# Fitting a two-helix minibinder to a pentapeptide repeat protein

How can a binder cover exposed hydrophobic side chains while also satisfying the charges and backbone groups around them? That is the problem posed by this loop-rich site on a pentapeptide repeat-containing protein from Cyanobacteriota. Every structure and outcome here is computed, not measured.

Target: MDAKEILGLYATGQRNFRLKDLKNLVLSHATLNGADFTGANLSGCDLSYSDLTNANLNWTNLKGSNLTGAHMRGAKMPDGRIHNDRMESANYLGT

Starting 64-residue binder: QSEKEELIKNAKNMIKNMIKILEEFIKEAKSGKSSEKYLRERYEDLIRDMKEDLKEAAEEFKEQ

A model of the two together, with the target as the first chain:
């Protein structure tokens, strides 16, 4: 699944992206608020300046992803915590 | 076919990530650096979310 396909589906009302292979996609500045990425592989994604508010990123792989400037208020993060504006994005990238 | 293989692979990785997070929780609990109240709330949140997310992940296999 590529970035154009994801954004097209999202625009039509799709929110379920659970367990998808979404690695190495360019999703910078994307509108993805409320999207459910539970268990998805998001490694190597460019998610910079994207809207991920209230998204579910539980148990995802975010290794090597760029989250600079992403809006993640209310999102469930890969470790099961709810993001607030005071958390460092680097804590979610894994190593 | 290849979509089913990716679904299985990602479900396995999801479970691996859950296990890693539980291992990190145990390490934090043993460190003595976190309050009992925080550890209890963290554990309850983790178990609730893992249970719900595993149930929802199982539905992805039925929708094939």
């Amino acid at each position: 699944m590529d970035a154009k396909e994801i954004l097209g589906l999202y625009a039509t009302g799709q929110r379920n992206f659970r367990l998808k292979d979404l690695k190495n996609l360019v999703l910078s500045h994307a509108t993805l608020n409320g999207a459910d990425f539970t268990g998805a592989n998001l490694s190597g994604c460019d998610l910079s300046y994207s809207d991920l508010t209230n998204a579910n990123l539980n148990w995802t792989n975010l290794k090597g992803s760029n989250l600079t400037g992403a809006h993640m208020r209310g999102a469930k993060m890969p470790d099961g915590r709810i993001h607030n504006d005071r958390m460092e994005s680097a804590n979610y990238l894994g190593t | 076919q290849s979509e089913k293989e990716e679904l299985i692979k990602n479900a396995k990785n999801m479970i691996k990530n859950m296990i890693k997070i539980l291992e990190e929780f145990i390490k934090e609990a043993k460190s003595g650096k976190s309050s009992e109240k925080y550890l209890r709330e963290r554990y309850e949140d983790l178990i609730r979310d893992m249970k719900e997310d595993l149930k929802e992940a199982a539905e992805e296999f039925k929708e094939q």

Each mutant is built from the running best and compared with it. Mutations always refer to the binder.

## 1. p.Leu46Phe

Problem: Leu46, on helix 2, rests against target Trp59. What does phenylalanine do here?

Solution: The mutant is predicted to bind more weakly and is dropped. No reliable binding arrangement emerges; the ring may be too bulky.

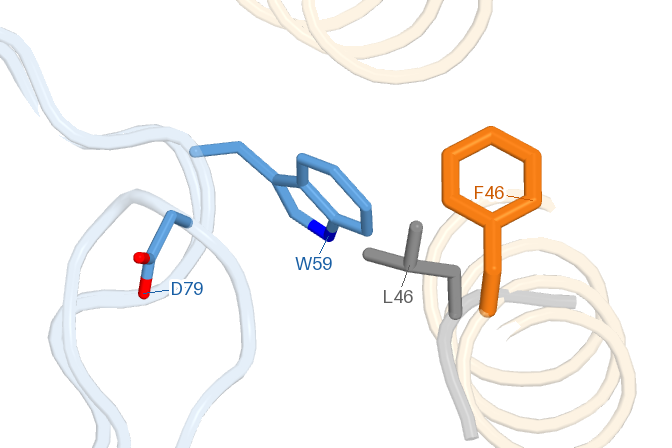
p.Leu46Phe near target Trp59 and Asp79, with the old side chain gray, the new one orange and target residues blue. Dashes in these pictures mark polar contacts in a single prediction; the text follows the consensus of the predictions, so the two can differ.

## 2. p.Asn17Ile

Problem: Asn17, on helix 1, touches target Trp59 and hydrogen-bonds to its backbone. How does nonpolar isoleucine compare?

Solution: It is expected to enhance affinity and is kept. Ile17 lies against target Trp59 and Thr60, suggesting that packing outweighs the lost hydrogen bond.

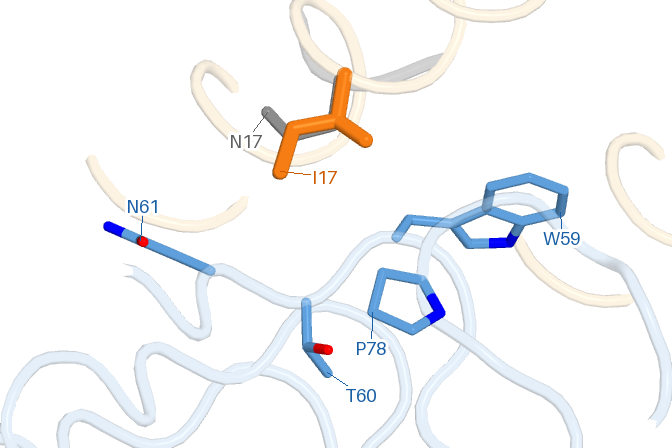
p.Asn17Ile near target Trp59, Thr60 and Asn61.

## 3. p.Glu6Lys, p.Ile21Leu, p.Glu56Met

Problem: Glu6 touches target Asp21, Ile21 meets target Trp59 and Asp79, and Glu56 salt-bridges target Arg18. What if all three change?

Solution: Binding is predicted to diminish, so the running best stands. The replacements keep those neighbors, but the salt bridge and binder Leu46's contact with target Trp59 disappear, possibly explaining the decline.

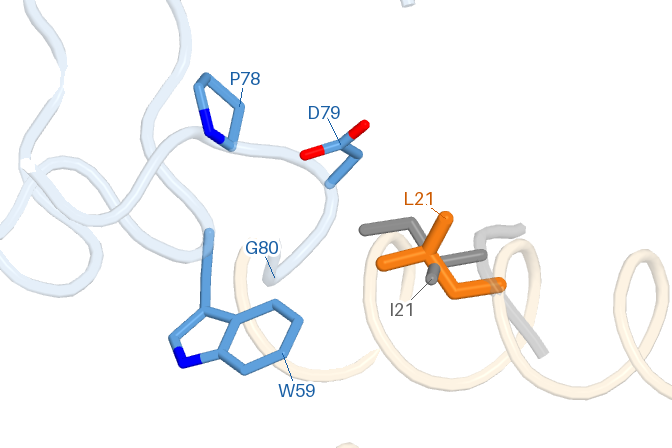
p.Ile21Leu near target Trp59 and Asp79.

## 4. p.Met50Ser

Problem: Met50, on helix 2, leans on target Trp59. Can a small polar residue substitute?

Solution: This is expected to be a far weaker binder and is discarded. It cannot be placed reliably, probably because serine lacks the nonpolar reach to cover the indole ring.

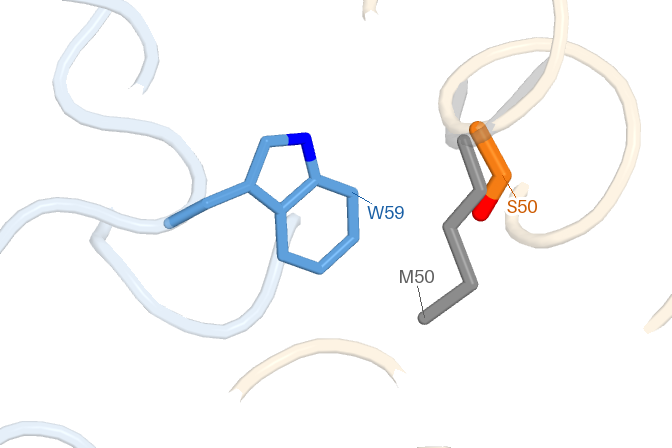
p.Met50Ser beside target Trp59.

## 5. p.Ala11Ile

Problem: Ala11, on helix 1, only grazes target Leu19. What does extra bulk do?

Solution: It is predicted to boost binding greatly and carries forward. Ile11 nestles against target Leu19, apparently filling a hydrophobic gap, although binder Glu60 loses its polar bonds to target Asn16 and Arg18.

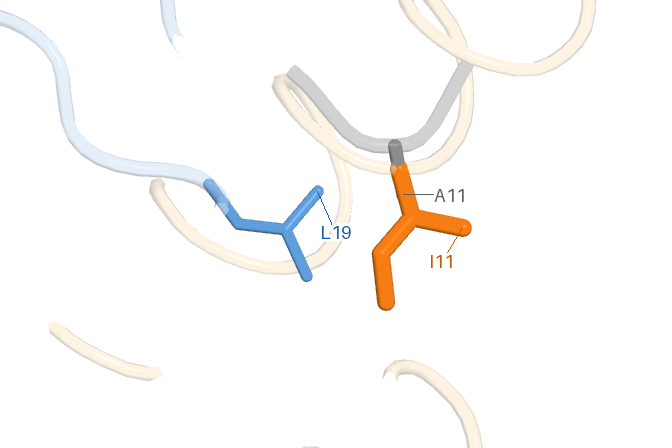
p.Ala11Ile beside target Leu19.

## 6. p.Glu6Lys, p.Ile11Ala, p.Ile17Met, p.Asp49Ile

Problem: Glu6 sits near target Asp21, Ile11 touches target Leu19, and Ile17 meets target Trp59 and Asn61. Asp49 contacts target Trp59 and salt-bridges target Lys76. How does replacing them play out?

Solution: Predicted affinity falls sharply, and nothing is kept. No dependable complex forms in the prediction; undoing the helpful Ile11 plausibly contributes.

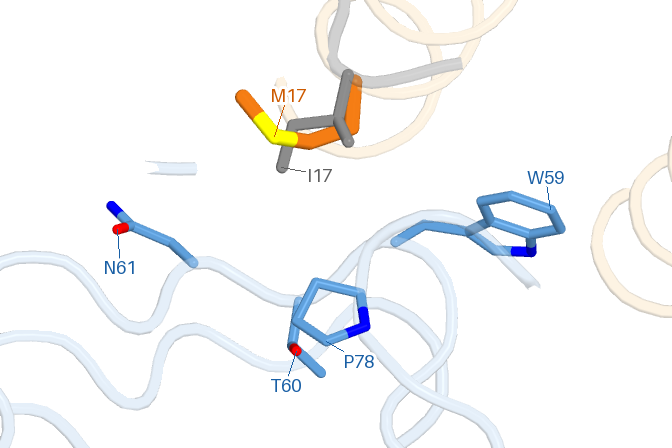
p.Ile17Met overlaid on the earlier pose, near target Trp59 and Asn61.

## 7. p.Ile17Met, p.Leu46Ile, p.Met50Tyr, p.Glu60Asp

Problem: Ile17, Leu46 and Met50 surround target Trp59, while Glu60 brushes target Arg18, Leu19 and Lys20. What does reshaping them do?

Solution: The mutant is predicted to bind far more weakly and is set aside. Asp60 salt-bridges target Arg18 and Met17 still meets the tryptophan, but Ile46 disengages and Tyr50 hardly reaches it. Poorer packing around the ring is a likely cause.

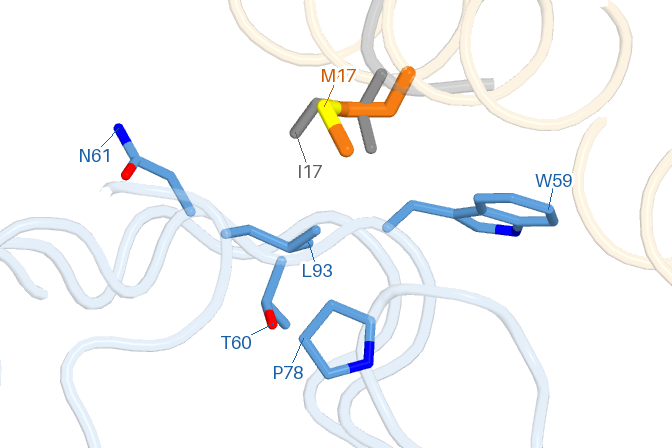
p.Ile17Met near target Trp59, Thr60 and Asn61.

## 8. p.Glu6Asn, p.Met50Gln, p.Asp53Leu, p.Ala57Tyr

Problem: Glu6 lies near target Asp21, and Ala57 skims target Leu19. Met50 touches target Trp59; Asp53 hydrogen-bonds to it and salt-bridges target Arg18. What follows from redistributing polarity?

Solution: The combination is expected to reduce affinity greatly and is dropped. Its placement is uncertain, but glutamine is less hydrophobic than methionine, and leucine cannot make aspartate's polar bonds.

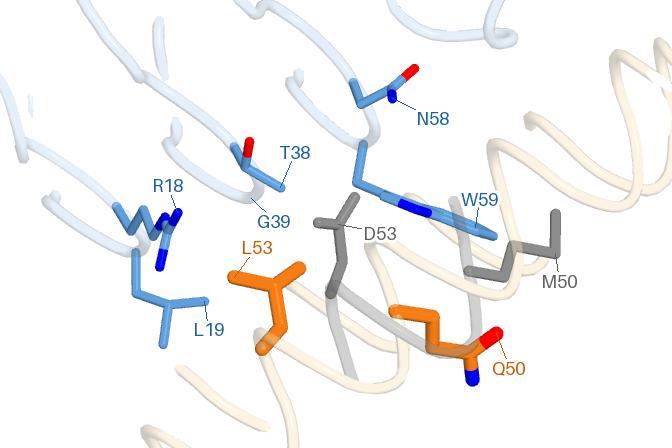
p.Asp53Leu and p.Met50Gln near target Arg18, Thr38 and Trp59.

## 9. p.Glu6Lys, p.Asn10Met, p.Asp49Leu, p.Lys55Glu

Problem: Glu6 neighbors target Asp21, Asn10 hydrogen-bonds to target Leu19's backbone, Asp49 pairs with target Lys76, and Lys55 has no steady partner. How does this set fare?

Solution: Much weaker binding is predicted, leaving the running best unchanged. Without a trustworthy structure, the cause is unresolved.

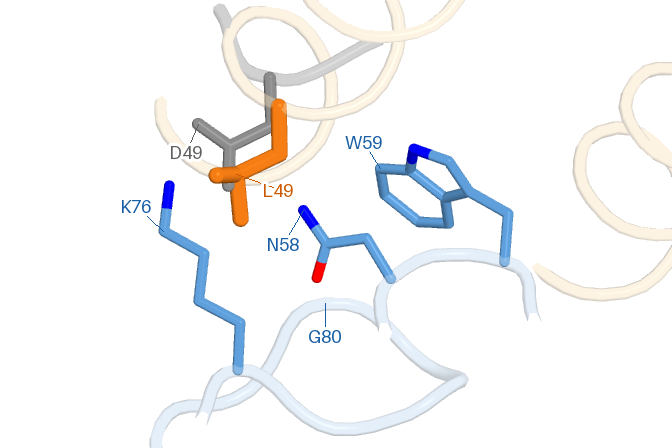
p.Asp49Leu overlaid on the earlier pose, near target Lys76 and Gly80.

## 10. p.Asn10Ala, p.Ile21Thr, p.Glu56Lys

Problem: Asn10 bonds to target Leu19's backbone, Ile21 touches target Trp59 and Asp79, and Glu56 rests on target Arg18. What do two smaller residues and a charge reversal bring?

Solution: The mutant is predicted to bind more tightly and becomes the running best. Ala10 and Thr21 preserve the packing, though Lys56 sits near the like-charged arginine. New salt bridges, binder Arg42 to target Asp79 and binder Glu60 to target Arg18, may explain the joint gain.

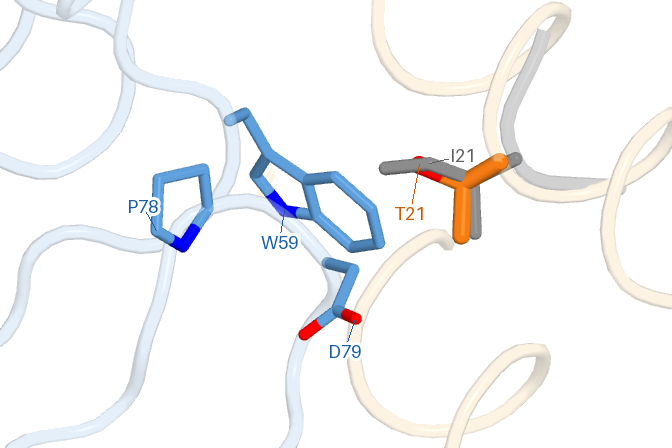
p.Ile21Thr near target Trp59, Pro78 and Asp79.

## 11. p.Leu7Phe, p.Ala10Leu, p.Glu28Arg, p.Asp53Glu

Problem: Leu7 and Ala10 flank target Leu19, Glu28 salt-bridges target Arg81, and Asp53 hydrogen-bonds to target Trp59. What if each grows?

Solution: A far weaker binder is expected, and none is retained. Phe7 disengages, Leu10 shifts to target Gly39, Arg28 faces a like charge, and Glu53 trades its hydrogen bond for a salt bridge with target Arg18. Any of these could contribute.

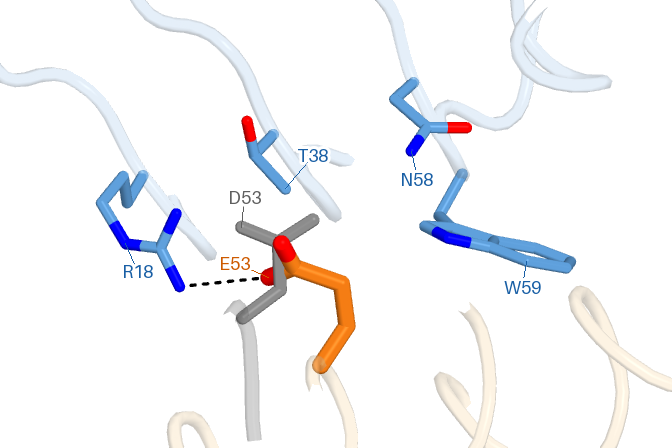
p.Asp53Glu near target Arg18 and Trp59.

## 12. p.Ala10Gln, p.Tyr43Phe, p.Asp49Leu

Problem: Ala10 touches target Leu19, Tyr43 makes no lasting target contact, and Asp49 pairs with target Lys76. What happens on replacing them?

Solution: The trio is predicted to diminish binding greatly and is discarded. The modelled complex is too uncertain to show why.

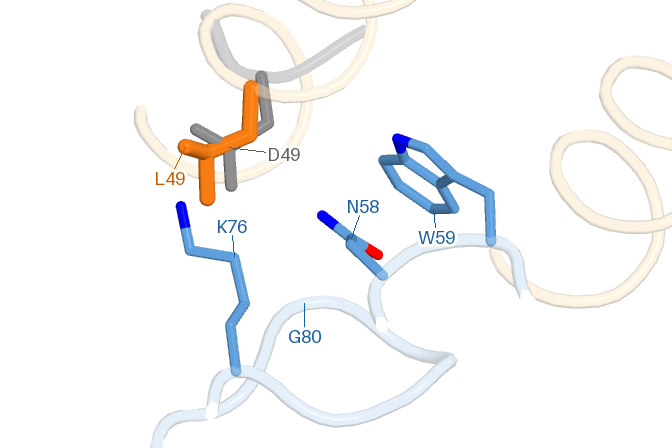
p.Asp49Leu overlaid on the earlier pose, near target Trp59 and Lys76.

## 13. p.Leu46Asp

Problem: Leu46 now only brushes target Trp59 and Asp79. Does a charge suit this spot?

Solution: Aspartate is expected to reduce affinity sharply, so leucine stays. Asp46 grazes target Trp59 and Arg81, while binder Glu28 loses its salt bridge and binder Arg42 its hydrogen bond to the target backbone. The charge may unsettle this polar network.

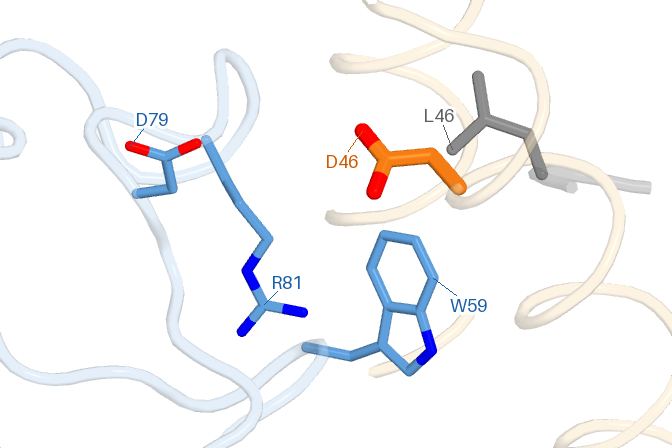
p.Leu46Asp near target Trp59, Asp79 and Arg81.

## 14. p.Leu7Ala

Problem: Leu7, early in helix 1, touches target Leu19. What does trimming it do?

Solution: Predicted binding is about the same, and the running best stands. Ala7 loses the contact, which therefore seems dispensable.

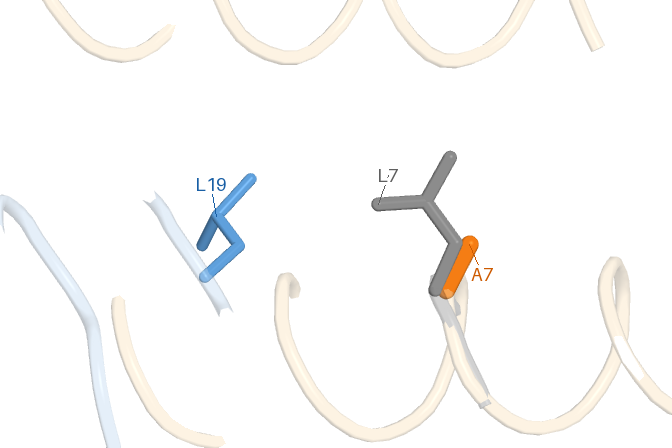
p.Leu7Ala beside target Leu19.

## 15. p.Glu6Lys, p.Lys12Ile, p.Asp49Leu, p.Phe61Leu

Problem: Of these positions, only Asp49 steadily engages the target, through a salt bridge to its Lys76. How does the combination compare?

Solution: It is expected to be a stronger binder, and all four mutations carry forward. Leu49 settles against target Gly80, while the others stay off the interface. That packing may help, but Leu49 also appears in mutants 9 and 12, and its effect is never isolated.

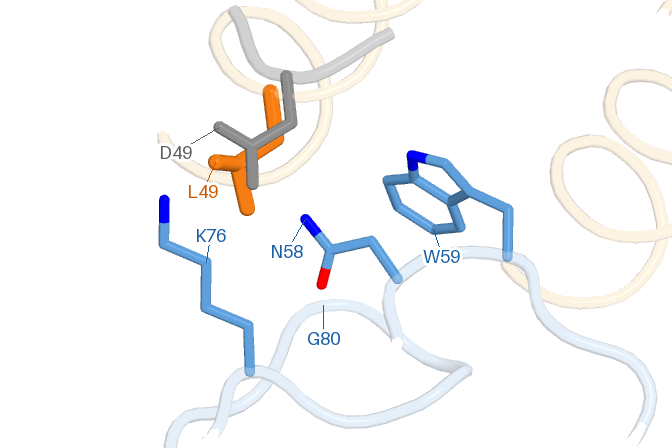
p.Asp49Leu near target Lys76 and Gly80.

## 16. p.Ala10Met, p.Arg40Lys, p.Lys56Tyr, p.Lys62Ala

Problem: Ala10 meets target Leu19, Lys56 lies near target Arg18, and Arg40 and Lys62 lack target partners. What do these swaps change?

Solution: Affinity is expected to stay roughly level, so they are not adopted. Met10 additionally reaches target Asp21, Ala40 and Asn41, and Tyr56 hydrogen-bonds to target Asn16. Losing binder Glu60's salt bridge may offset these gains.

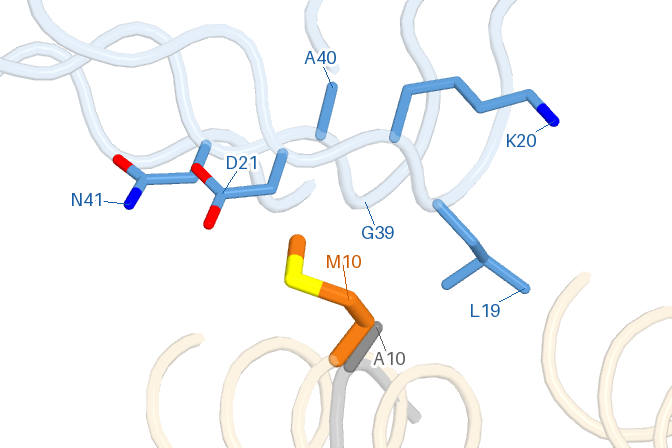
p.Ala10Met near target Leu19, Asp21, Ala40 and Asn41.

## 17. p.Asp53Glu

Problem: Asp53 touches target Thr38 and hydrogen-bonds to target Trp59. Does one extra methylene matter?

Solution: The mutant is predicted to bind more weakly, so aspartate remains. Glu53 turns to target Leu19 and salt-bridges target Arg18, while binder Ile11 loses its contact. The shorter acid seems better placed to bond with the tryptophan.

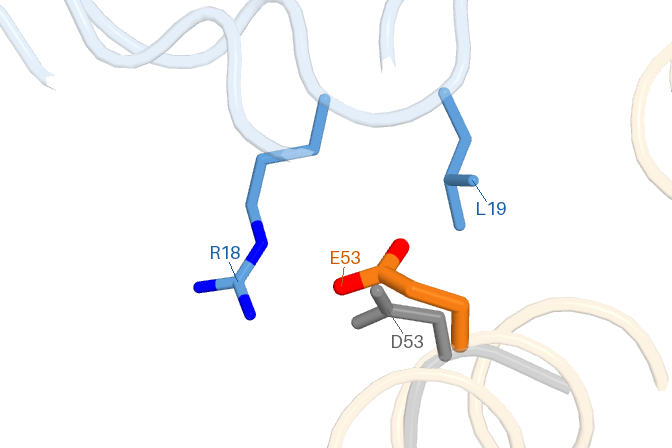
p.Asp53Glu near target Arg18 and Leu19, with the old binder overlaid on the new pose.

## What this target wants

The overall best is mutant 15, predicted to bind far more tightly than the start. It carries p.Glu6Lys, p.Asn10Ala, p.Ala11Ile, p.Lys12Ile, p.Asn17Ile, p.Ile21Thr, p.Asp49Leu, p.Glu56Lys and p.Phe61Leu.

Final binder: QSEKEKLIKAIINMIKIMIKTLEEFIKEAKSGKSSEKYLRERYEDLIRLMKEDLKKAAEELKEQ

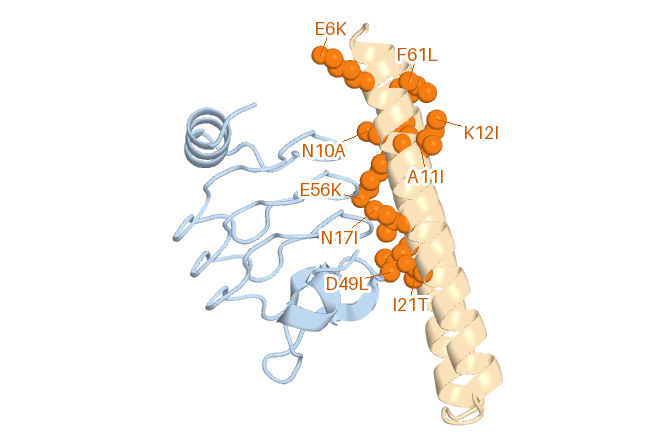
The final complex, with the target pale blue, the binder pale orange and mutated side chains as orange spheres.

The predictions favor a largely hydrophobic collar around target Trp59, formed by binder Met14, Ile17, Met18, Thr21, Leu46 and Met50, with short Asp53 supplying a hydrogen bond. They also favor covering target Leu19, where a branched hydrophobe at binder position 11 matters much more than Leu7.

At the edges, the favored design pairs binder Glu28 and Tyr38 with target Arg81, binder Arg42 with target Asp79, and binder Glu60 with target Arg18, though none is tested alone. The predictions argue against phenylalanine or aspartate at binder position 46, a small polar residue at 50, and a longer acid at 53.